# Mutating a minibinder against a plasmid stabilization system protein

The surface this binder covers runs from the target's N-terminal tail along a strand, spreading onto a neighboring strand and nearby helices. The target is a plasmid stabilization system protein from an unclassified member of the Parcubacteria group, and the binder is a 69-residue miniprotein.

Target sequence: MAKWTIILSPLAIGHFNDLQPKQRQIIAHAIDRMHDNPFIGDVKALQGKEWKGRYRKRVGRFRIIFIPYQKILHIKISAIVMRSEQTYW

Starting binder: MEYRFRIISETKDSALIRFINDDEVVEVKLDLKSPSNRETLKILKAKRGRDKVRVIILSKNSIAVAEPQ

Predicted structure:
Amino acid sequence: MAKWTIILSPLAIGHFNDLQPKQRQIIAHAIDRMHDNPFIGDVKALQGKEWKGRYRKRVGRFRIIFIPYQKILHIKISAIVMRSEQTYW
Amino acid sequence: MEYRFRIISETKDSALIRFINDDEVVEVKLDLKSPSNRETLKILKAKRGRDKVRVIILSKNSIAVAEPQ
């Protein structure tokens, strides 16, 4: 039974809508699985004070940046961005 | 995407929701045995007075809603 409710920021919706169709399908599937457990897969907490409480999930060339609010069981997806060679985080 | 929506039917176990915009009409069936889907439906119902809502349709059985700006 899915327990986490997924909310996207306006920025993340824009990022999702800008994905090419094949990538959009892959990312949609990855987001859908987060209802059950957002921490499965290649997930790490982001380092640095400006990223406090944020995590990134790697999905192919992309990272899904999200904030879990455990008290209300919400996941806020704040960005969906392409990885660069300079940012392997 | 922005959609208008209509709840076509709702039982204790499921809700059928039609999302409509200029480009498409999509029906999504939410399994209400899922706490996540019940919360999602509650959020969507709170937006019923608005002209359009922003959602991502993840599959025929799943959506995610936008946070207001």
């Amino acid at each position: 039974m899915a327990k986490w409710t997924i909310i996207l920021s306006p920025l993340a919706i824009g990022h999702f809508n800008d994905l090419q169709p094949k990538q959009r399908q892959i990312i949609a599937h990855a987001i859908d699985r987060m209802h059950d457990n957002p921490f499965i897969g290649d997930v790490k907490a982001l380092q640095g004070k400006e990223w406090k409480g944020r995590y990134r999930k790697r999905v192919g060339r992309f990272r899904i940046i999200f904030i879990p609010y455990q008290k209300i069981l919400h996941i806020k997806i704040s960005a969906i961005v392409m990885r660069s060679e300079q940012t392997y985080w | 995407m922005e959609y208008r929506f209509r709840i076509i039917s709702e039982t204790k176990d499921s809700a059928l929701i039609r999302f409509i915009n200029d480009d498409e009409v999509v029906e999504v069936k939410l399994d209400l045995k899922s706490p996540s889907n019940r919360e999602t439906l509650k959020i969507l119902k709170a937006k019923r007075g608005r002209d359009k809502v922003r959602v991502i349709i993840l599959s025929k059985n799943s959506i995610a809603v936008a946070e207001p700006q």

All structures and binding outcomes here are computed, and none has been checked by experiment. Each mutant is made from the working design, meaning the best design so far, and every mutation is in the binder.

## Mutant 1: M1K+E39L+R54Y

Binder M1 grazes target I13 and N17. E39, in the binder's helix, rests on target T5 and hydrogen-bonds to H74, while binder R54 lies against target P10. What verdict describes the predicted effect of M1K+E39L+R54Y on binding?

Result: Decline. The drop is large, with no reliable bound arrangement, so the starting design stays. Leucine cannot make glutamate's hydrogen bond, but the loss cannot be assigned to any one mutation.

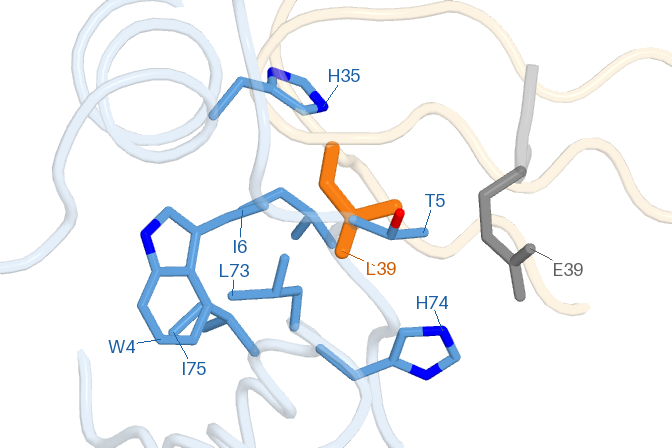
E39L is overlaid on the earlier design's pose near target T5 and H74, with the old side chain gray, the new one orange and target residues blue. Here and below, any dashes link polar atoms that lie close in one sampled model; the text goes by what most predictions agree on, which may be fewer bonds.

## Mutant 2: S36G

S36, near the start of the binder's helix, touches target A2 and K3 and hydrogen-bonds to the backbones of A2 and W4. If S36G were made, would predicted binding suffer?

Result: No, it is predicted to improve, and S36G enters the working design. Glycine keeps the backbone bond to target A2 and makes one to T5. Binder S34 now packs against target A2, and binder V65 gains a backbone bond to target I6. Removing the side chain may let the helix settle closer to the target's main chain.

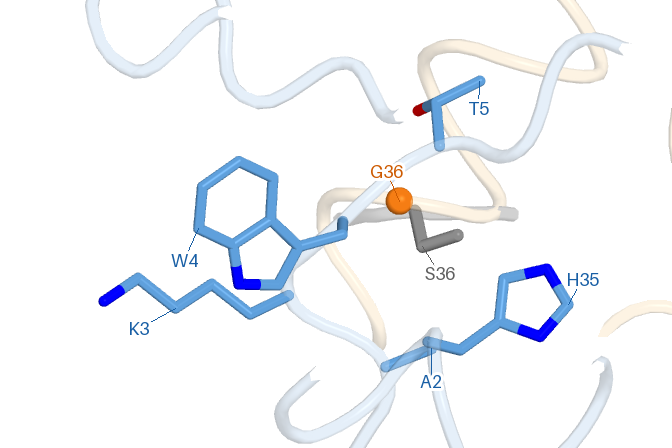
S36G is shown with target A2, K3, W4 and T5.

## Mutant 3: R6E+K47Y+R54Q

Binder R6, in the first strand, and K47, in the helix, have no lasting contact with the target. R54, in the fourth strand, only brushes target P10 and I13. How does R6E+K47Y+R54Q look for binding?

Result: Promising: predicted binding improves, and all three mutations are carried forward. E6 and Y47 remain off the interface, Q54 lightly touches target I13 and N17, and binder I43 and I56 gain packing against target I7 and L8, respectively. Shedding positive charge may suit a target rich in lysine and arginine, though no single mutation can take the credit.

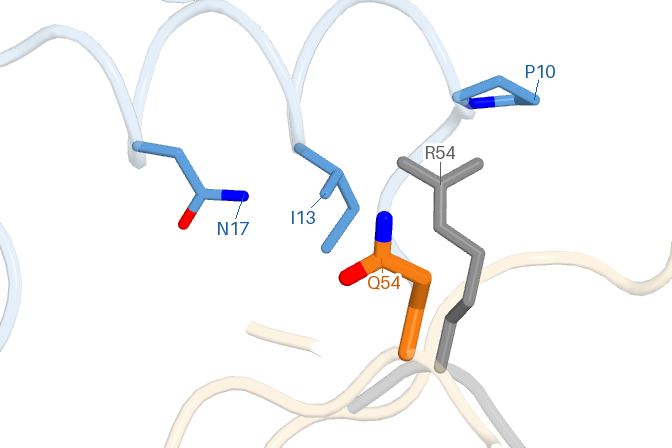
R54Q is shown with target P10, I13 and N17.

## Mutant 4: E39R+I56T+L58K

Binder E39 contacts target T5 and H74. In the binder's fourth strand, I56 nestles against target L8, I13 and F16, and L58 against target A28, I31 and D32. Does E39R+I56T+L58K confer improved recognition of the target?

Result: No, predicted recognition worsens sharply, no dependable complex emerges, and the mutant is dropped. Putting polar side chains against largely hydrophobic patches is a likely cause, although E39R may contribute.

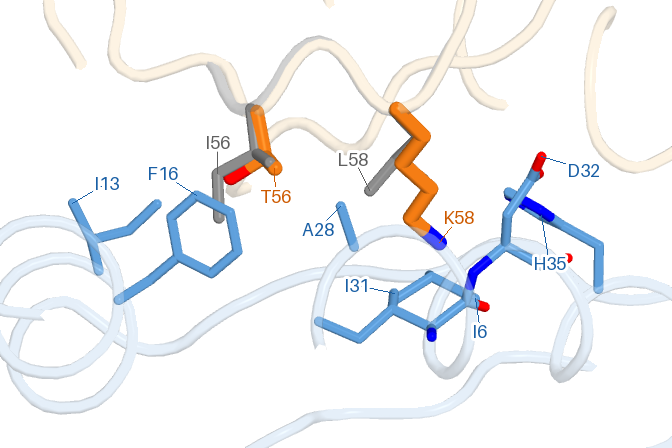
L58K and I56T are overlaid on the earlier design's pose beside target I13, F16, A28, I31 and D32.

## Mutant 5: I43L

I43, in the binder's helix, leans on I7 in the target's strand. What is I43L expected to do to binding?

Result: Nothing. Predicted binding is about the same, so I43 stays. Leucine also reaches target I7, suggesting that this contact accepts either shape of a similarly sized hydrophobic side chain.

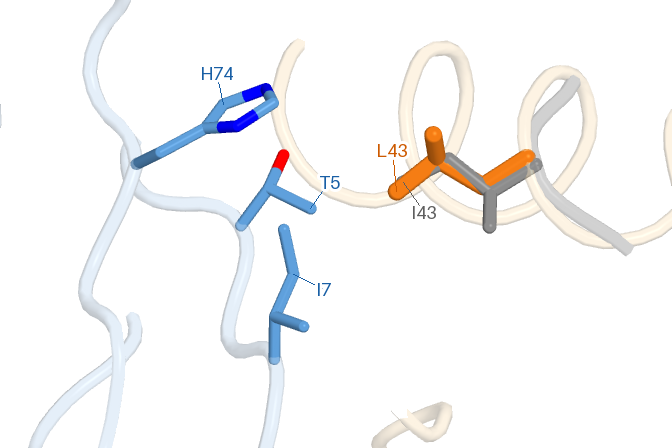
I43L is shown with target T5, I7 and H74.

## Mutant 6: I8L

I8 lies in the binder's first strand and has no regular partner on the target. Would binding suffer if I8L were made?

Result: No, it is predicted to hold steady, and the working design is unchanged. Leucine likewise makes no persistent contact, which probably explains why this conservative swap matters so little.

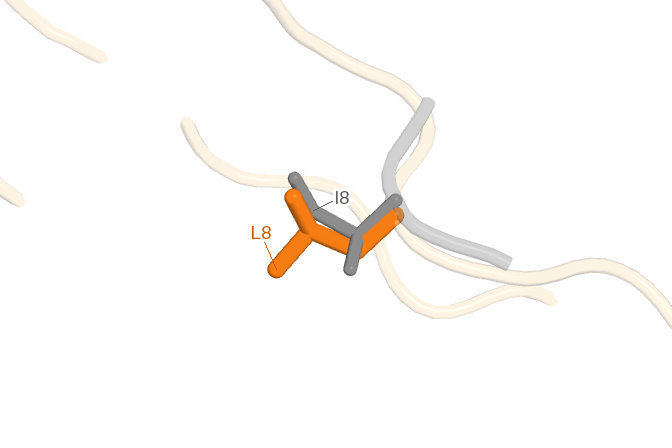
I8L is shown with no target residue near enough to draw.

## Mutant 7: E67V

E67, in the binder's closing loop, packs against target I7 and K76, forms a salt bridge with K76 and shares a backbone hydrogen bond with L8. How does E67V look for binding?

Result: Unremarkable, with predicted binding about the same, so E67 remains. Valine loses the salt bridge but keeps the I7 contact and the backbone bond. Binder Q54 gains packing against target I13, while binder I43 leaves target I7. The salt bridge appears dispensable, perhaps because water competes well for charged groups.

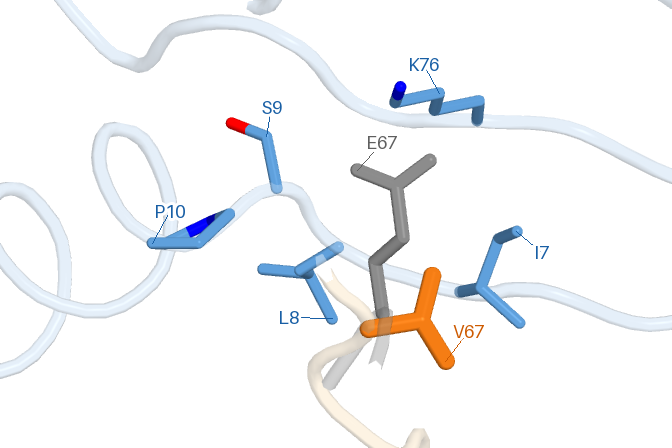
E67V is shown with target I7, L8 and K76.

## Mutant 8: T40R

T40, in the binder's helix, makes only glancing contact with target T5. Does T40R improve recognition of the target?

Result: No, predicted recognition is far worse, and the binder can no longer be placed with confidence. T40 is retained. Arginine probably needs more room than exists between the helix and the target's strand, so a light contact need not mean free space.

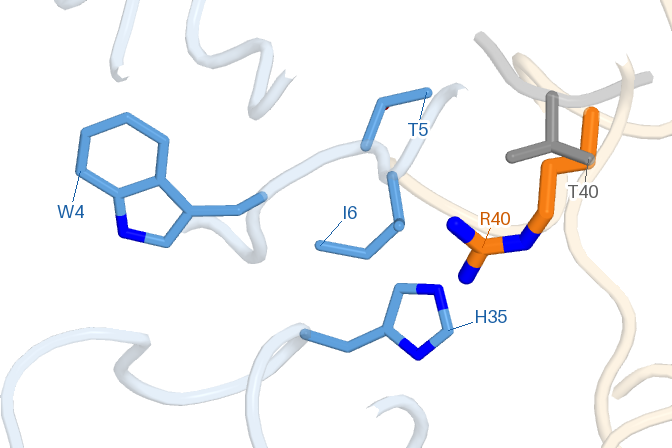
T40R is shown with target W4, T5, I6 and H35.

## Mutant 9: I56W+A66Y+E67I

Binder I56 sits against target L8, I13 and F16, and A66, in the binder's fifth strand, also meets I13. Binder E67 engages target I7, L8 and K76. Which word sums up the predicted binding consequence of I56W+A66Y+E67I?

Result: Decline. It is steep, leaving no trustworthy pose, and the mutant is set aside. Since position 67 tolerates valine, suspicion falls mainly on the large aromatic rings, which may crowd the surface around target I13.

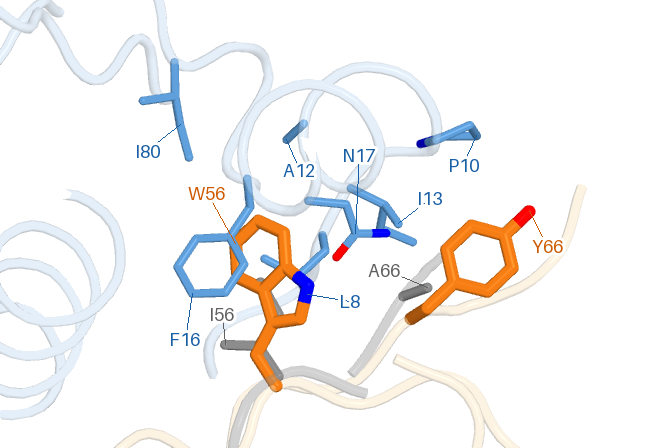
I56W and A66Y are shown with target L8, P10, I13 and F16.

## Mutant 10: I43T+S59G+A66F

Binder I43 contacts target I7, binder S59 in the fourth strand skims target D32, and binder A66 rests on target I13. If I43T+S59G+A66F were made, would binding suffer?

Result: Yes, predicted binding suffers badly, with no well-defined complex, and nothing is kept. An aromatic ring at position 66 again accompanies a large loss, suggesting crowding. A more polar residue at 43 or a more flexible strand at 59 could also be responsible.

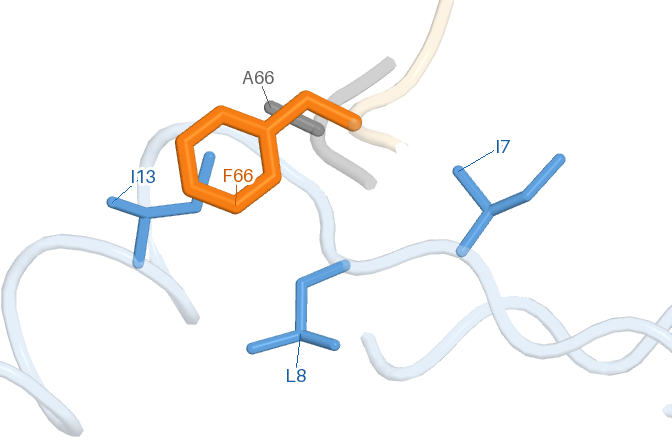
A66F is shown with target I7, L8 and I13.

## Mutant 11: D31M+E39N+V65R

Binder D31, in the third strand, has no consistent target contact, while E39 meets target T5 and H74. V65, in the binder's fifth strand, pairs its backbone with target L8. How does D31M+E39N+V65R look for binding?

Result: Poor; predicted binding deteriorates greatly and the binder's placement becomes uncertain. The working design stands. Valine favors strand geometry, so replacing it with a long, charged arginine might upset the pairing, but these mutations are not tested separately.

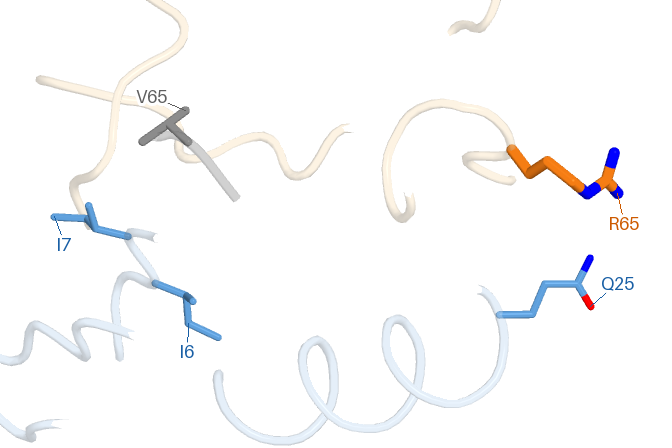
V65R is overlaid on the earlier design's pose near target I6, I7 and Q25.

## Mutant 12: E39G

Binder E39 reaches from the helix to lie against target T5 and H74, hydrogen-bonding to the histidine. Does E39G confer better recognition of the target?

Result: Yes, predicted recognition improves, and E39G joins the working design. Glycine only brushes target T5, yet contacts form elsewhere: binder Q54 packs against target I13, binder A66 against target L8, and the backbone of binder I63 hydrogen-bonds to target H35. Removing glutamate may let the binder's strands seat more snugly, outweighing the lost bond.

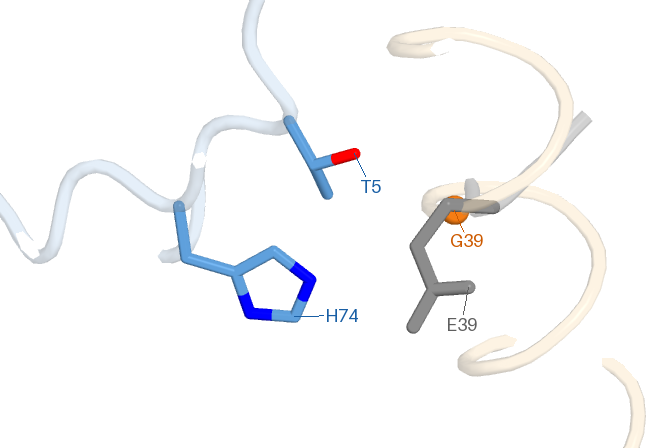
E39G is shown with target T5 and H74.

## Mutant 13: S34G

S34, in the loop before the binder's helix, touches target A2 and hydrogen-bonds to its backbone. What verdict describes the expected effect of S34G on binding?

Result: Decline. S34 therefore stays. Glycine barely reaches target M1 and A2, and binder P35 shifts from target M1 to K3 and L73. Binder I43 and Q54 also lose their packing against the target. The serine probably helps hold the target's tail in position.

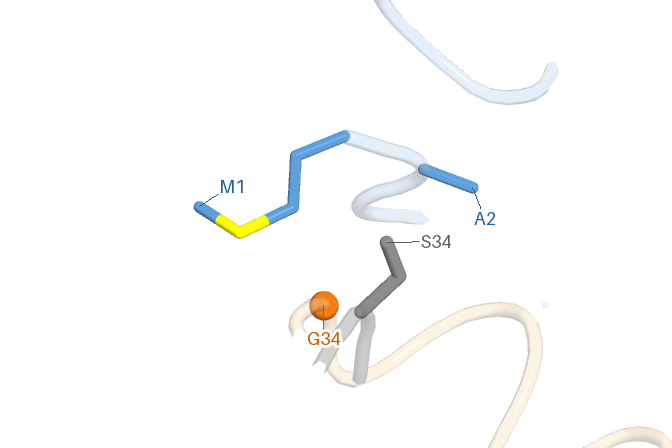
S34G is shown with target M1 and A2.

## Mutant 14: K33E

K33, in the same binder loop, has only a faint contact with target M1. If K33E were made, would binding suffer?

Result: Yes, predicted binding suffers greatly, and K33 is kept. Glutamate finds no stable partner. Binder S34 loses its packing against target A2, and binder G36 and I63 lose their backbone bonds to target A2 and H35, respectively. Reversing the charge may disturb the loop, but lysine's own slight contact does not explain so large a loss.

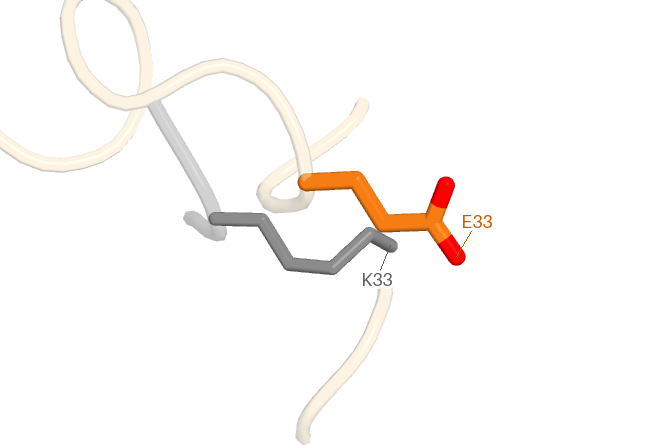
K33E is shown with no target residue within drawing range.

## Mutant 15: I63V

I63, in the binder's fifth strand, hydrogen-bonds through its backbone to target H35. How does I63V look for binding?

Result: Unremarkable, with modelled binding essentially unchanged, so I63 remains. Valine only grazes H35, and binder P35 and I43 lose their packing against target M1 and I7, respectively. These contacts seem able to loosen at little cost.

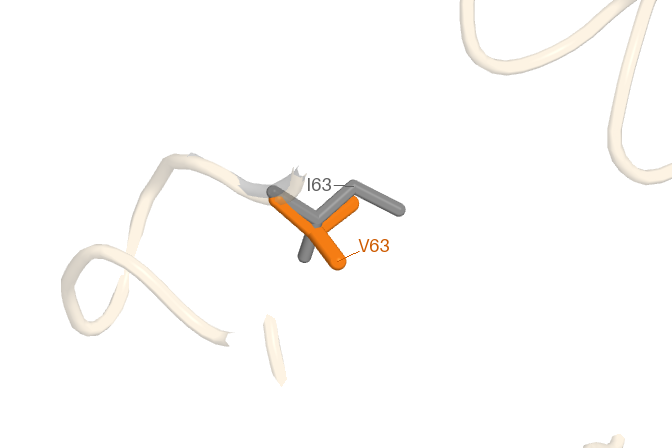
I63V is shown with no target residue close enough to appear.

## Mutant 16: L58E

Binder L58 covers A28, I31 and D32 on a target helix. Does L58E bring improved recognition of the target?

Result: No, predicted recognition worsens drastically, with no convincing bound pose, and L58 stays. Glutamate would place a negative charge against nonpolar side chains and beside acidic D32, a likely double penalty. This single mutation also makes L58K a plausible contributor to the loss in mutant 4.

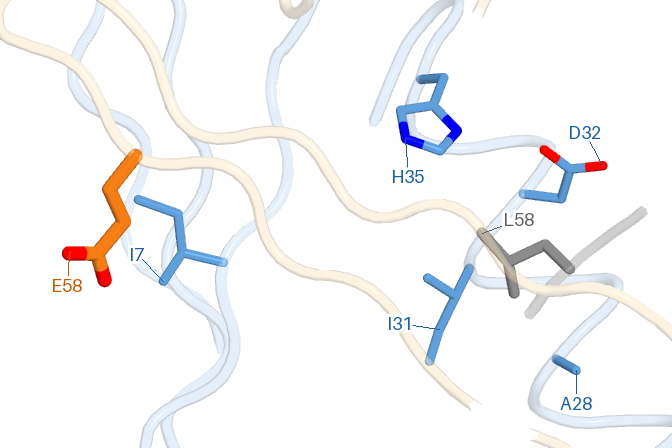
L58E is overlaid on the earlier design's pose beside target A28, I31, D32 and H35.

## Mutant 17: S34G+A66T+E67D

Binder S34 holds target A2, and binder A66 fits against target L8 and I13. Binder E67 touches target I7, bonds to the L8 backbone and forms a salt bridge with K76. What is the predicted binding consequence of S34G+A66T+E67D?

Result: Decline. The mutant is not kept. G34 and D67 make only marginal contacts, T66 retains target I13 but not L8, and binder S62 loses its hydrogen bond to target H35. Binder P35 shifts as it does with S34G alone. That mutation could account for the decline, leaving the cost of the other two uncertain.

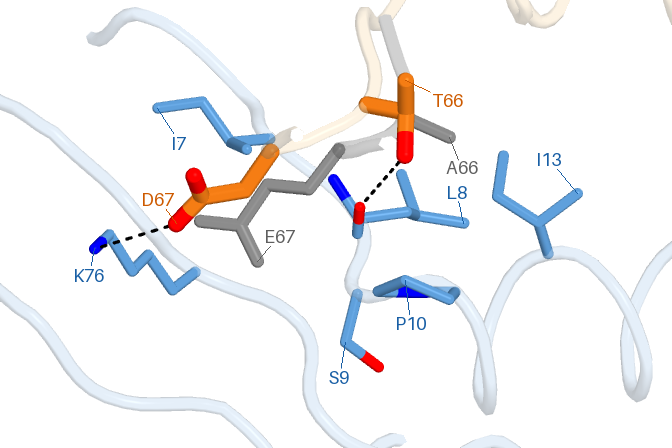
E67D and A66T are shown with target I7, L8, I13 and K76.

## Mutant 18: I56L+L58V+I63T

Binder I56 contacts target L8, I13 and F16, binder L58 contacts target A28, I31 and D32, and the backbone of binder I63 bonds to target H35. Would binding suffer with I56L+L58V+I63T?

Result: Yes, it is predicted to suffer severely, and no clear binding arrangement remains. The working design is unchanged. Positions 56 and 58 are still hydrophobic, so length and branching may matter as well, though threonine at 63 could instead unsettle the binder's strand.

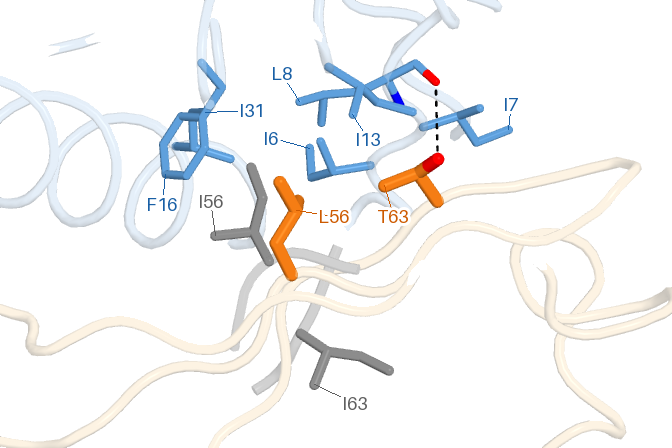
I56L and I63T are shown with target I6, L8, I13, F16 and I31.

## What does this target want from a binder?

The best design overall is mutant 12, which carries R6E+S36G+E39G+K47Y+R54Q relative to the start. It is predicted to bind far better than the starting design, with a confidently modelled interface.

Final binder: MEYRFEIISETKDSALIRFINDDEVVEVKLDLKSPGNRGTLKILKAYRGRDKVQVIILSKNSIAVAEPQ

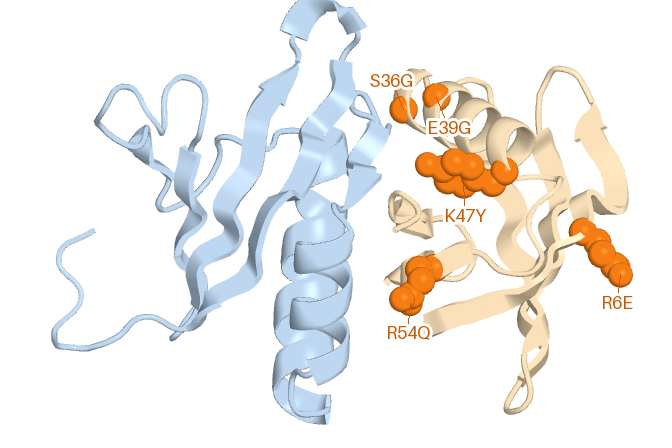
The whole final complex is shown with the target pale blue, the binder pale orange and the side chains that differ from the start as orange spheres.

The predictions favor backbone pairing with the target's strand, flanked by closely fitted hydrophobic side chains. Binder V65 and E67 hydrogen-bond to the backbone of target L8, while binder A64 and I43 cover target I6 and I7. Isoleucine at binder position 56 suits the target patch of L8, I13 and F16, with a small alanine at 66 alongside. Leucine at 58 suits target A28 and I31. Polar contacts border this core, from binder Q54 to target N17 and from binder S62 to target D32 and H35.

Where the binder's helix approaches the target, the predictions favor glycine at 36 and 39, with K33 and S34 preserved in the preceding loop. Leucine at 8 or 43 and valine at 63 or 67 are each tolerated without gain.

The predictions disfavor glutamate at binder position 33 or 58, arginine at 40 and glycine at 34. Aromatic rings at 56 or 66, arginine at 65 and other replacements of I56 or L58 also look risky, although that evidence comes only from combined mutations.